# Side-chain chemistry at a nanobody interface with a Streptomyces protein

A surface built from β-strands and hydrophobic side chains poses a double problem: a binder must cover the nonpolar groups while keeping its own backbone placed for hydrogen bonding. A putative restriction endonuclease from Streptomyces, possibly represented here by a single domain, presented such a surface to a 124-residue nanobody.

Target sequence: MLLVVEIVSKSNPKNDLVTKLDDYPRMGVPLYVVVDPRNGSIAVHSEPKDGPDGLRYRCSVPYGFGDVVPAGRWTFDTSALVRYR

Starting nanobody: EVQLVESGGGLVRAGGSLRLSCAASLRGVPIDSLAFGWFRQDPGKEREFVAAIIWSIGLKSYPDSVKGRFTISKDNARNAVYLQMNNLKPEDTAVYYCAVAEFNGYLFGEFDYWGQGTQVTVSS

Folding the sequences together gives this model.
Amino acid sequence: MLLVVEIVSKSNPKNDLVTKLDDYPRMGVPLYVVVDPRNGSIAVHSEPKDGPDGLRYRCSVPYGFGDVVPAGRWTFDTSALVRYR
Amino acid sequence: EVQLVESGGGLVRAGGSLRLSCAASLRGVPIDSLAFGWFRQDPGKEREFVAAIIWSIGLKSYPDSVKGRFTISKDNARNAVYLQMNNLKPEDTAVYYCAVAEFNGYLFGEFDYWGQGTQVTVSS
Repeated sequence: MLLVVEIVSKSNPKNDLVTKLDDYPRMGVPLYVVVDPRNGSIAVHSEPKDGPDGLRYRCSVPYGFGDVVPAGRWTFDTSALVRYR
Repeated sequence: EVQLVESGGGLVRAGGSLRLSCAASLRGVPIDSLAFGWFRQDPGKEREFVAAIIWSIGLKSYPDSVKGRFTISKDNARNAVYLQMNNLKPEDTAVYYCAVAEFNGYLFGEFDYWGQGTQVTVSS
């Protein structure tokens, strides 16, 4: 059972989010949660499925800091998250 | 190097509460690079995820089975995490393990370091 949570870096993003959105479904990662303190956003990517454009996440749901975020069988409490200054 | 010591297990009646503690001894690993988890296991079964916290930002997660009853928290001064377990049920009986994964901002996978476990027994 695999869940990936990525926290976007303030000064030097370590990862190309476009590349990770391609790579993680191909690696069999069923849930990919992106937490972006630059703008206070959260994205939940799920349902990796094969299709005309390859194996990709077919569901992406946006949330904001402070939301209760469901992701698969889990619930995230985001009340402690703060944006970068 | 990470070593984890759990404490706080015991016997409690259904409806009661317990608080588990996990103290981390860290060597060469910044605590801000870590995610902490609580897992539980009955003999002969797979470990079940119970709660997690990403230390640096305080993001917490829970499965539906314990949501609203269990709370994970951290203590910055002691390099410790806690699991407050309320309204305990007989099905919560298990060995509870503290675990740690390195979290470097883009991967939260399998947990790498595990404690020895602490027994929680809930009698009806």

All structures and effects on binding were computed predictions, and none was measured. Numbering is sequential along each chain and follows no antibody scheme. Target residues are always identified as such, and all others belong to the binder.

In the starting model, CDR2 placed I57 against target I7 and L81, L59 against target F76, T78 and L81, and S61 against target F76. K60 and framework Y62 formed backbone hydrogen bonds with target D77 and T75, respectively. CDR3 followed the target from L3 to I7. Each trial modified the current lead, initially this design.

## CDR2 and the hydrophobic patch

In trial 1, adding L59->E/Y106->N was predicted to make binding much weaker. L59 had rested among target F76, T78 and L81, and Y106 against target E6. The variant could not be placed reliably, so its contacts were unknown. Burying a carboxylate in nonpolar surroundings was a plausible cost, although losing the tyrosine ring may also have mattered.

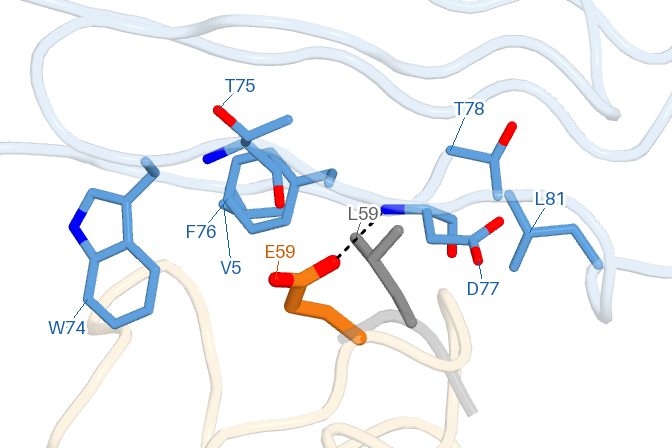
L59->E near target F76, T78 and L81, with the old side chain in gray, the new one in orange and target residues in blue. Only one of the repeated predictions is pictured each time, with dashes for its possible hydrogen bonds; the discussion ignores those that don't recur across predictions.

In trial 2, predicted affinity after S61->D/L107->I stood far below that of the current lead. S61 had contacted target F76, whereas L107 had only grazed target V4 and V5. No dependable binding geometry emerged. A charge beside the phenyl ring seemed the likelier liability, but the two edits were not separated.

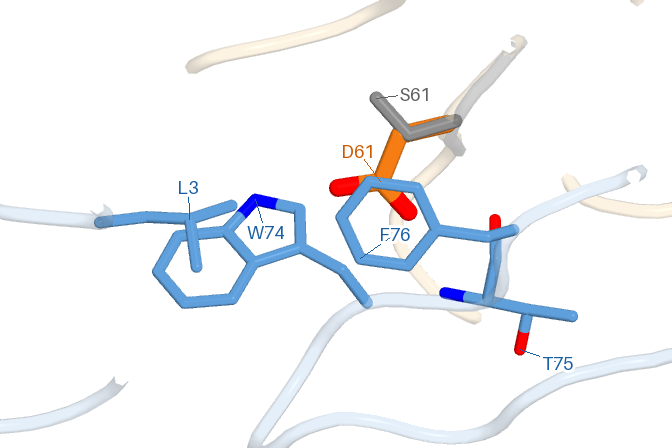
S61->D near target L3, W74 and F76, with the variant superimposed on the earlier pose.

In trial 3, I57->Y/F103->S left the binder gripping the target more tightly in the model. Y57 kept the contact with target I7, exchanged target L81 for P37 and Y84, and hydrogen-bonded to the latter. S103 gave up the phenylalanine's contact with target I7, while I54 gained one and F108 reached target W74. Tyrosine's reach and polar tip may have outweighed the loss at 103. This variant became the current lead.

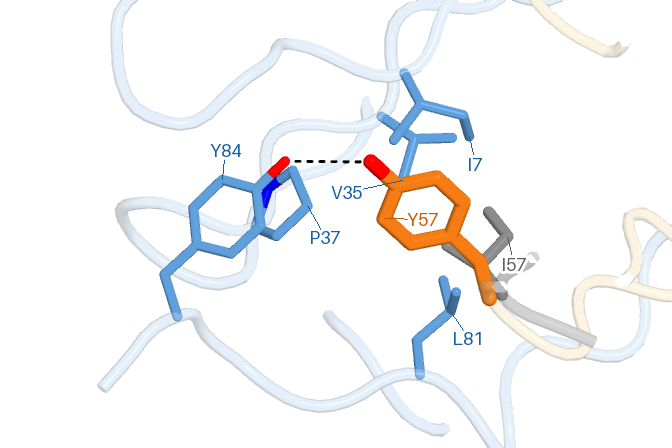
I57->Y among target I7, P37, L81 and Y84.

In trial 4, Y57->G/L107->F seemed to diminish computed affinity greatly. Glycine merely brushed target A80 and L81, abandoning the tyrosine's contacts with target I7, P37 and Y84. F107 lay against target M1 and V4, where leucine had only skimmed target L3. The added CDR3 packing apparently could not compensate for removing the ring at 57.

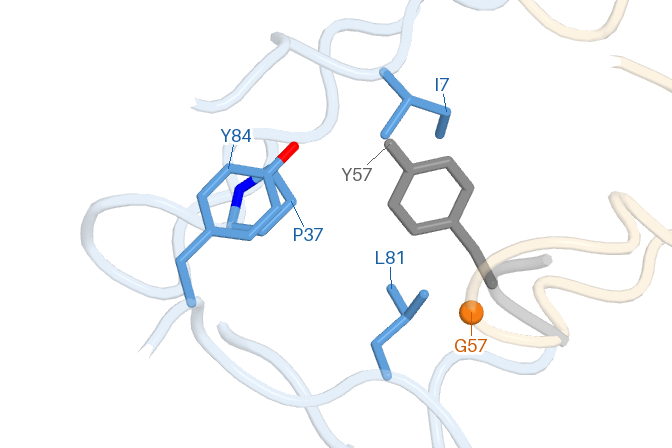
Y57->G beside target I7, P37, L81 and Y84.

## The N-terminal strand of the target and the adjoining patch

In trial 5, with N104->L/G105->M applied, predicted binding stayed about flat. Position 104 remained marginal, shifting from the edge of target V5 and E6 to that of target V5 and I7. M105 made firmer contact with target E6 than glycine had. Extra nonpolar bulk here brought no evident benefit, and neither edit was kept.

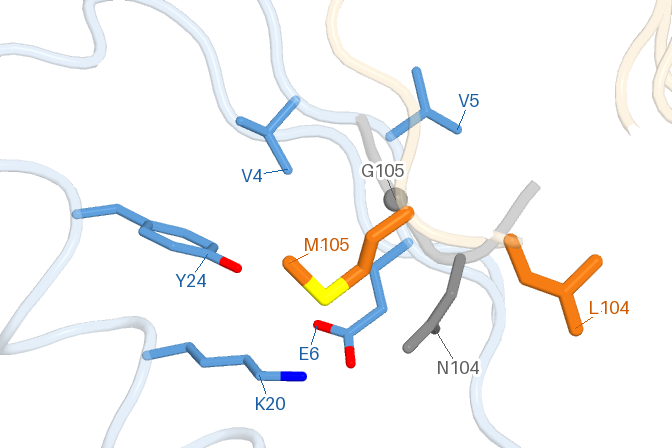
N104->L/G105->M near target V5, E6, K20 and Y24.

In trial 6, adding Y57->I/L59->Y was expected to weaken binding severely. The edits removed the hydrogen bond to target Y84 and enlarged the residue facing target F76, T78 and L81. The resulting placement was uncertain. Because isoleucine at 57 had been accommodated in the starting design, a poor fit of tyrosine at 59 was a reasonable suspicion.

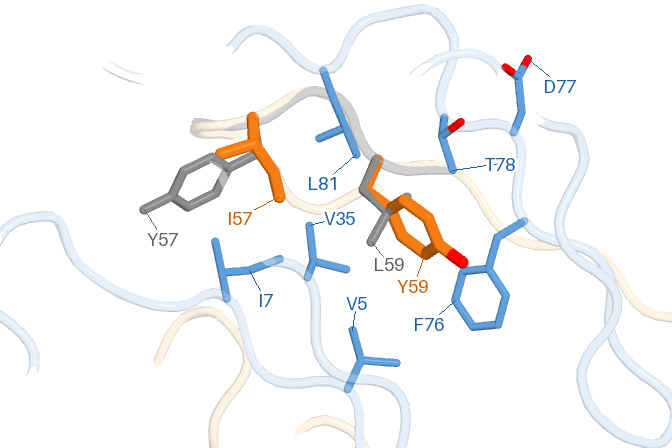
Y57->I/L59->Y overlaid on the earlier pose, near target I7, F76, T78 and L81.

In trial 7, modelled affinity after Y106->F/F108->K fell far below that of the current lead. F106 settled against target V5, which tyrosine had scarcely reached, but K108 contacted target V4 in place of L3 and W74. I54 also lost target I7, and Y57 lost both packing and hydrogen bonding with target Y84. The CDR3 edits thus appeared to disturb CDR2 as well.

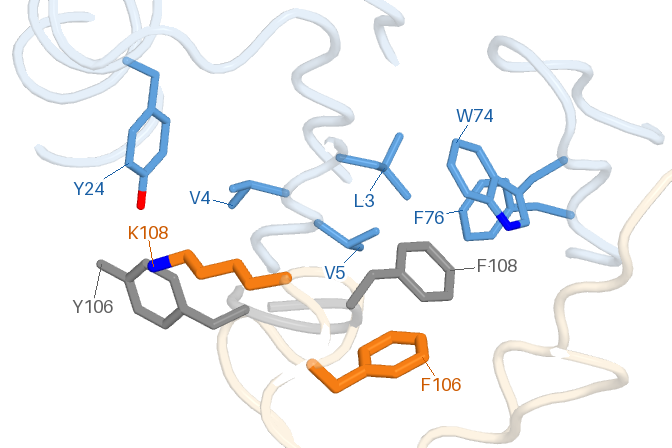
Y106->F/F108->K beside target L3, V4, V5 and W74.

In trial 8, K60->T/L107->G was predicted to leave the binder holding the target much less tightly. K60 had paired with target D77 through its backbone, and L107 had made only glancing contact with target L3. The variant had no trustworthy pose, and the old contacts did not explain so large a loss. Added loop flexibility from glycine was one possibility.

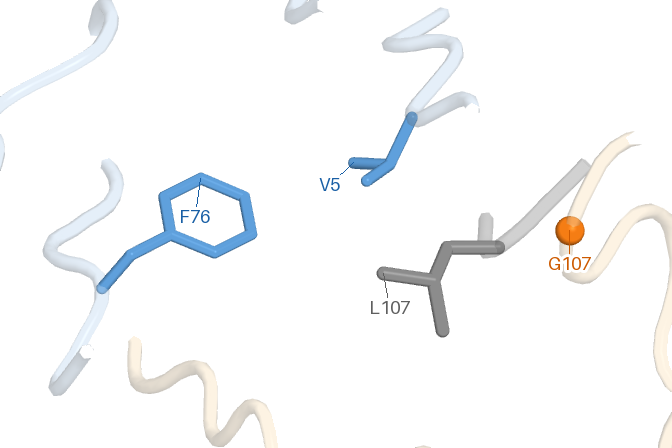
L107->G near target V5 and F76, with the variant placed on the earlier pose.

In trial 9, Y57->H/S61->D appeared to reduce predicted affinity sharply, and the complex could not be modelled with confidence. Histidine is shorter than tyrosine and may not have spanned target I7, P37 and Y84. Aspartate again replaced the serine beside target F76, strengthening the suspicion that this site disfavored a negative charge.

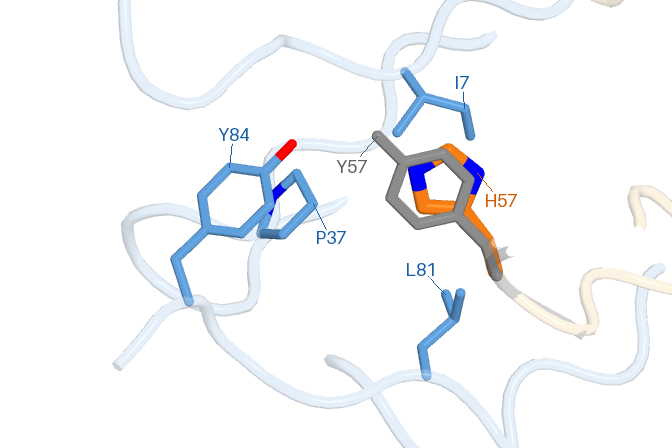
Y57->H superimposed on the earlier pose, among target I7, P37, L81 and Y84.

In trial 10, when S61->F/N104->K was applied, computed binding stayed roughly level. F61 retained target F76 and additionally reached target L3, while K104 lost the asparagine's faint contacts with target V5 and E6. There was evidently room for a ring at 61, but the edits could have been either neutral or offsetting. The current lead was unchanged.

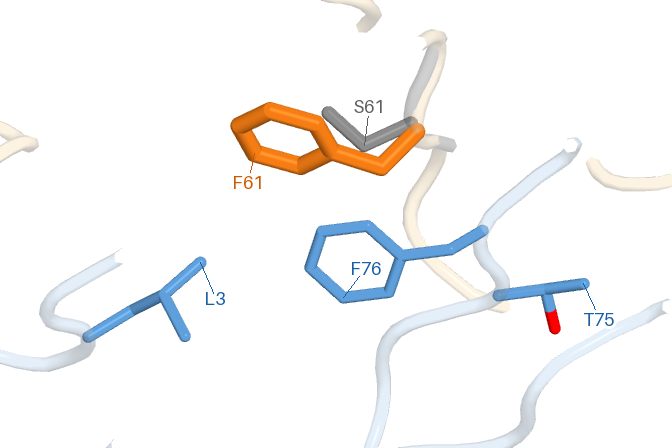
S61->F beside target L3, T75 and F76.

In trial 11, adding G105->R/F108->G was predicted to make binding weaker. R105 found no lasting partner where glycine had skirted target V5 and E6, and G108 surrendered the contacts with target L3 and W74. L107 moved against target L3, perhaps partly replacing the missing ring, while Y57 ceased packing with target Y84.

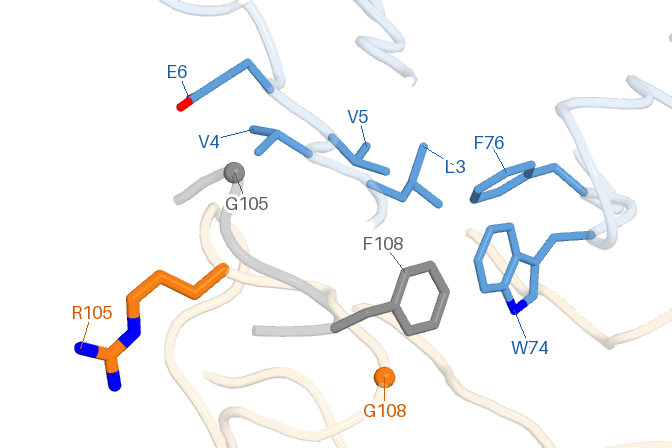
G105->R/F108->G near target L3, V5, E6 and W74.

In trial 12, predicted affinity after S103->F/F111->Y stood above that of the current lead. The restored F103 covered target I7, which serine had not, whereas position 111 stayed clear of the target with either ring. K60 gained packing with target D77 and Y106 with target M1, although Y57 lost its hold on target Y84. Fuller burial of target I7 was a plausible reason, but an indirect effect of Y111 could not be excluded. Both edits were carried forward.

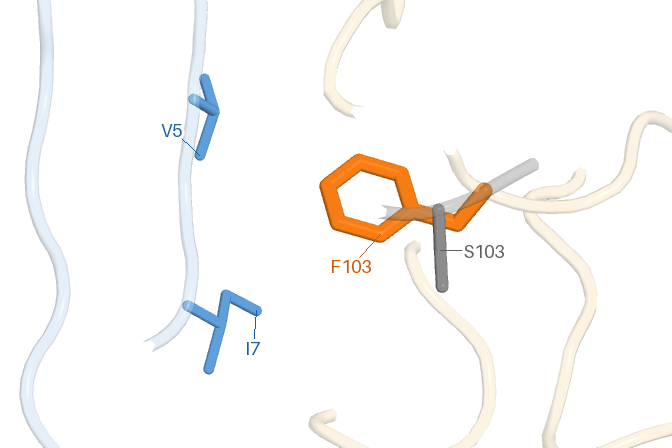
S103->F next to target V5 and I7.

## The surface around target I7 and F76

In trial 13, Y57->K/F108->Y left the binder far more loosely bound, by prediction. K57 still contacted target I7, as tyrosine had, and Y108 kept target W74 but lost target L3. These modest contact changes hardly accounted for the result. The cost may have lain in bringing a charge and a hydroxyl onto largely nonpolar surfaces.

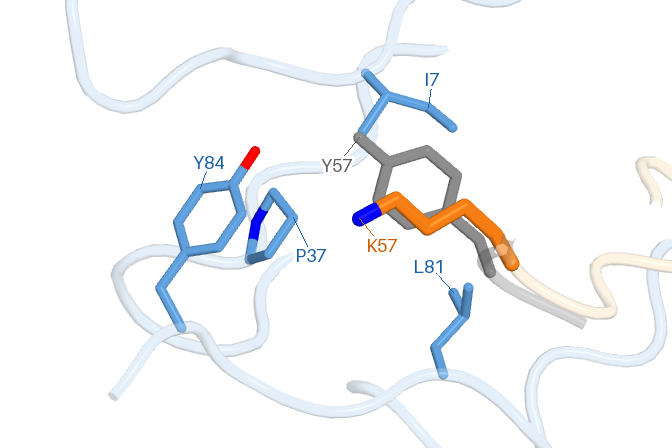
Y57->K among target I7, P37, L81 and Y84.

In trial 14, L59->F/F108->I seemed to diminish modelled affinity greatly. L59 had fitted against target F76, T78 and L81, and F108 against target L3 and W74, but no reliable arrangement was found for their replacements. Both edits preserved hydrophobicity, suggesting that shape also mattered at one or both positions.

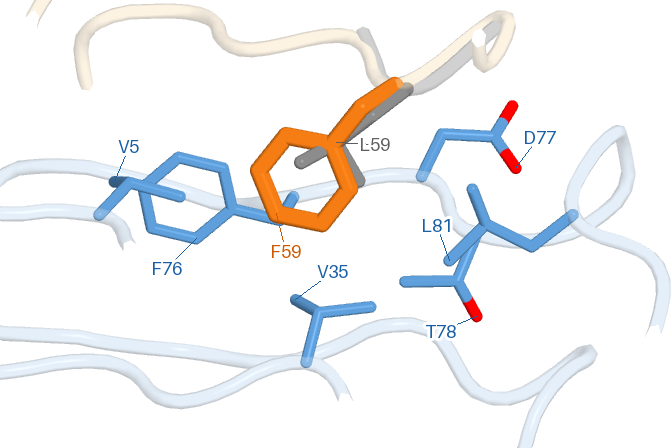
L59->F near target V5, V35, F76, T78 and L81.

In trial 15, with L59->F/S61->T applied, predicted binding went down steeply. F59 kept the leucine's partners and added target V5 and V35, T61 stayed against target F76, and Y57 gained target L81. The broader contacts did not explain the decline. Since phenylalanine at 59 had twice accompanied a large loss, the ring may have crowded a site better sized for leucine.

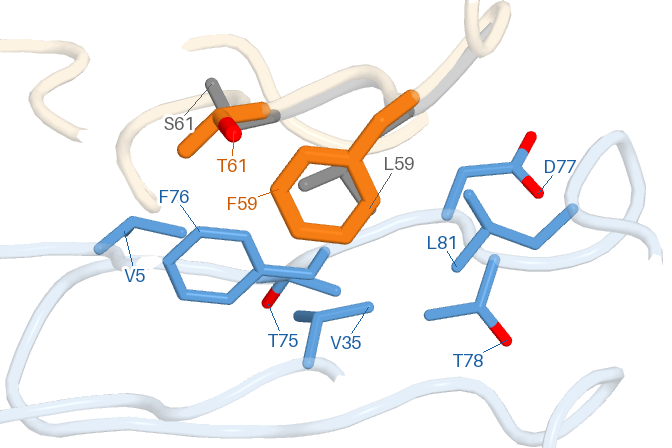
L59->F/S61->T beside target V5, V35, F76 and L81.

In trial 16, adding Y57->M/S61->N was expected to make binding weaker. M57 touched target P37 and L81 as well as I7, and N61 added a hydrogen bond to the backbone of target T75 while retaining target F76. Again, the contacts alone gave no explanation. Immobilizing methionine or stripping water from an amide may have cost more than these interactions returned.

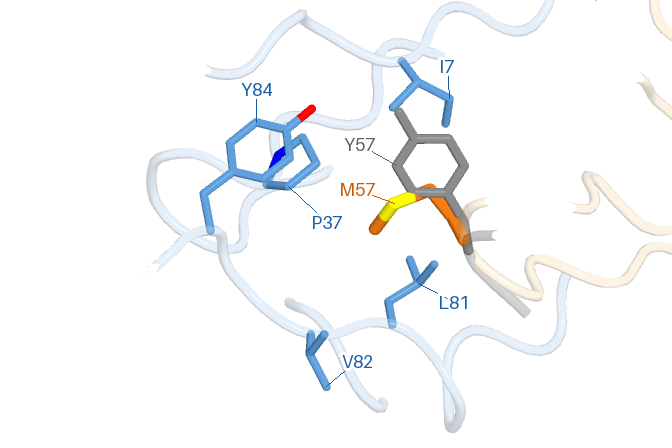
Y57->M among target I7, P37, L81 and Y84.

In trial 17, computed affinity after S61->F/E110->D rose above that of the current lead. Where serine had met only target F76, F61 bridged target L3, V5 and F76. Neither acid at 110 made persistent contact. Hydrogen bonds appeared from Y57 to target Y84 and from Y106 to target E6, and the G105 backbone switched partners from target V5 to I7. Meanwhile Y106 left target M1, and F108 left target L3.

Both edits were retained. The ring may have helped reseat CDR3 along the strand, but S61->F had brought no net gain in trial 10, so any benefit seemed to depend on the accompanying sequence.

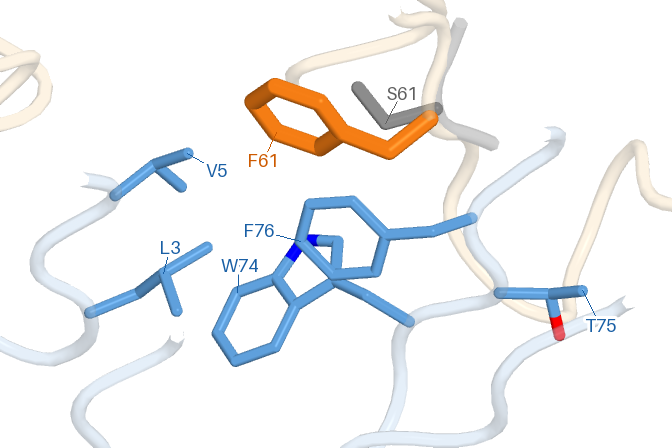
S61->F near target L3, V5, W74 and F76.

## CDR3 and the polar edge

In trial 18, I54->H/Y106->H was predicted to leave the binder attached less tightly. H54 preserved the contact with target I7. Y106 had both packed against and hydrogen-bonded to target E6 and K20, whereas H106 lay against target M1 and V4. The G105 backbone reverted from target I7 to V5, and target V5 lost both its backbone bond with L107 and its contact with F61. This pattern suggested that CDR3 had slipped along the strand.

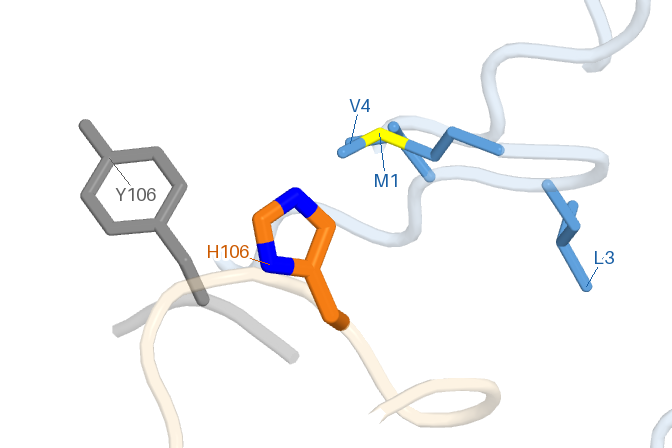
Y106->H near target M1, L3 and V4, with the earlier binder superimposed on the new pose.

In trial 19, G105->D/Y106->S seemed to lower predicted affinity. D105 lost the backbone bond to target I7 and only grazed target V5 and E6, while S106 no longer reached target E6 or K20. Y57 lost its hydrogen bond to target Y84, and F61 and L107 lost their interactions with target V5. Removal of the tyrosine, reduced backbone freedom at 105 and repulsion from target E6 could each have contributed.

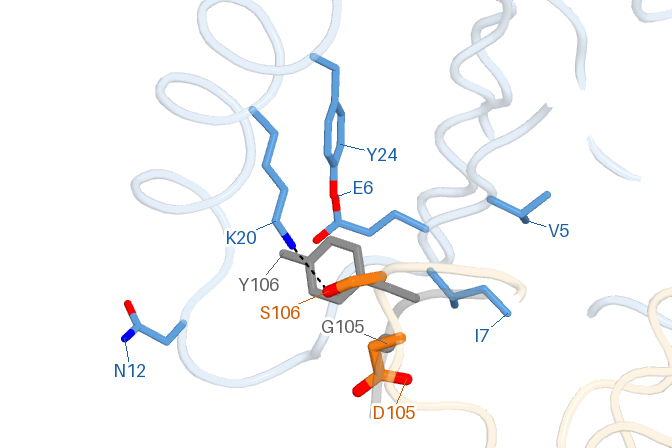
G105->D/Y106->S beside target V5, E6, I7 and K20.

## The assembled interface

The best design was that of trial 17, which differed from the start by I57->Y/S61->F/E110->D/F111->Y. Its interface was modelled with confidence, and its predicted binding was far stronger than that of the starting nanobody.

Final nanobody: EVQLVESGGGLVRAGGSLRLSCAASLRGVPIDSLAFGWFRQDPGKEREFVAAIIWSYGLKFYPDSVKGRFTISKDNARNAVYLQMNNLKPEDTAVYYCAVAEFNGYLFGDYDYWGQGTQVTVSS

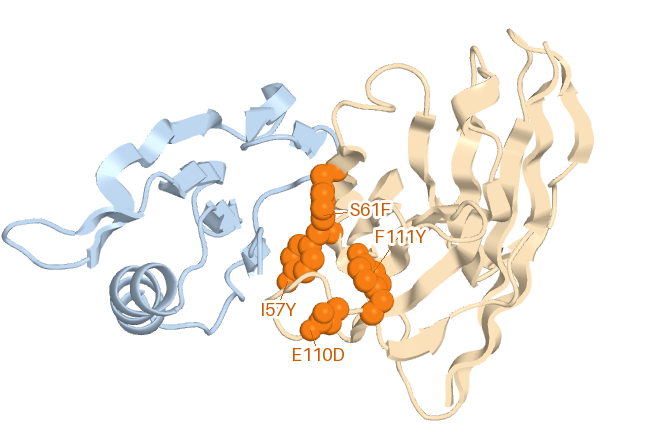
The final complex, with the target in pale blue, the binder in pale orange and side chains that differ from the start as orange spheres.

The predictions favored a closely fitted hydrophobic center: leucine at 59 against target F76, T78 and L81, tyrosine at 57 between target I7 and Y84, and, in the final context, phenylalanine at 61 across target L3, V5 and F76. I54 and F103 also covered target I7, F49 met target W74, and F108 lay against target M1 and V4.

Hydrogen bonds flanked this center. The backbones of K60, Y62 and D64 paired with target D77, T75 and R73, and those of G105 and L107 with target I7 and V5. Tyrosine at 106 supplied both a ring and polar bonding for target E6 and K20. D110 and Y111 had no demonstrated role.

The predictions disfavored variants with acidic residues at 59 or 61, aromatic rings at 59, or replacements for Y57, Y106 or F108. Because the edits came in pairs, each preference remained an inference. Overall, the models favored side chains that fitted the nonpolar surface while preserving backbone pairing, and additional contacts alone did not ensure a better design.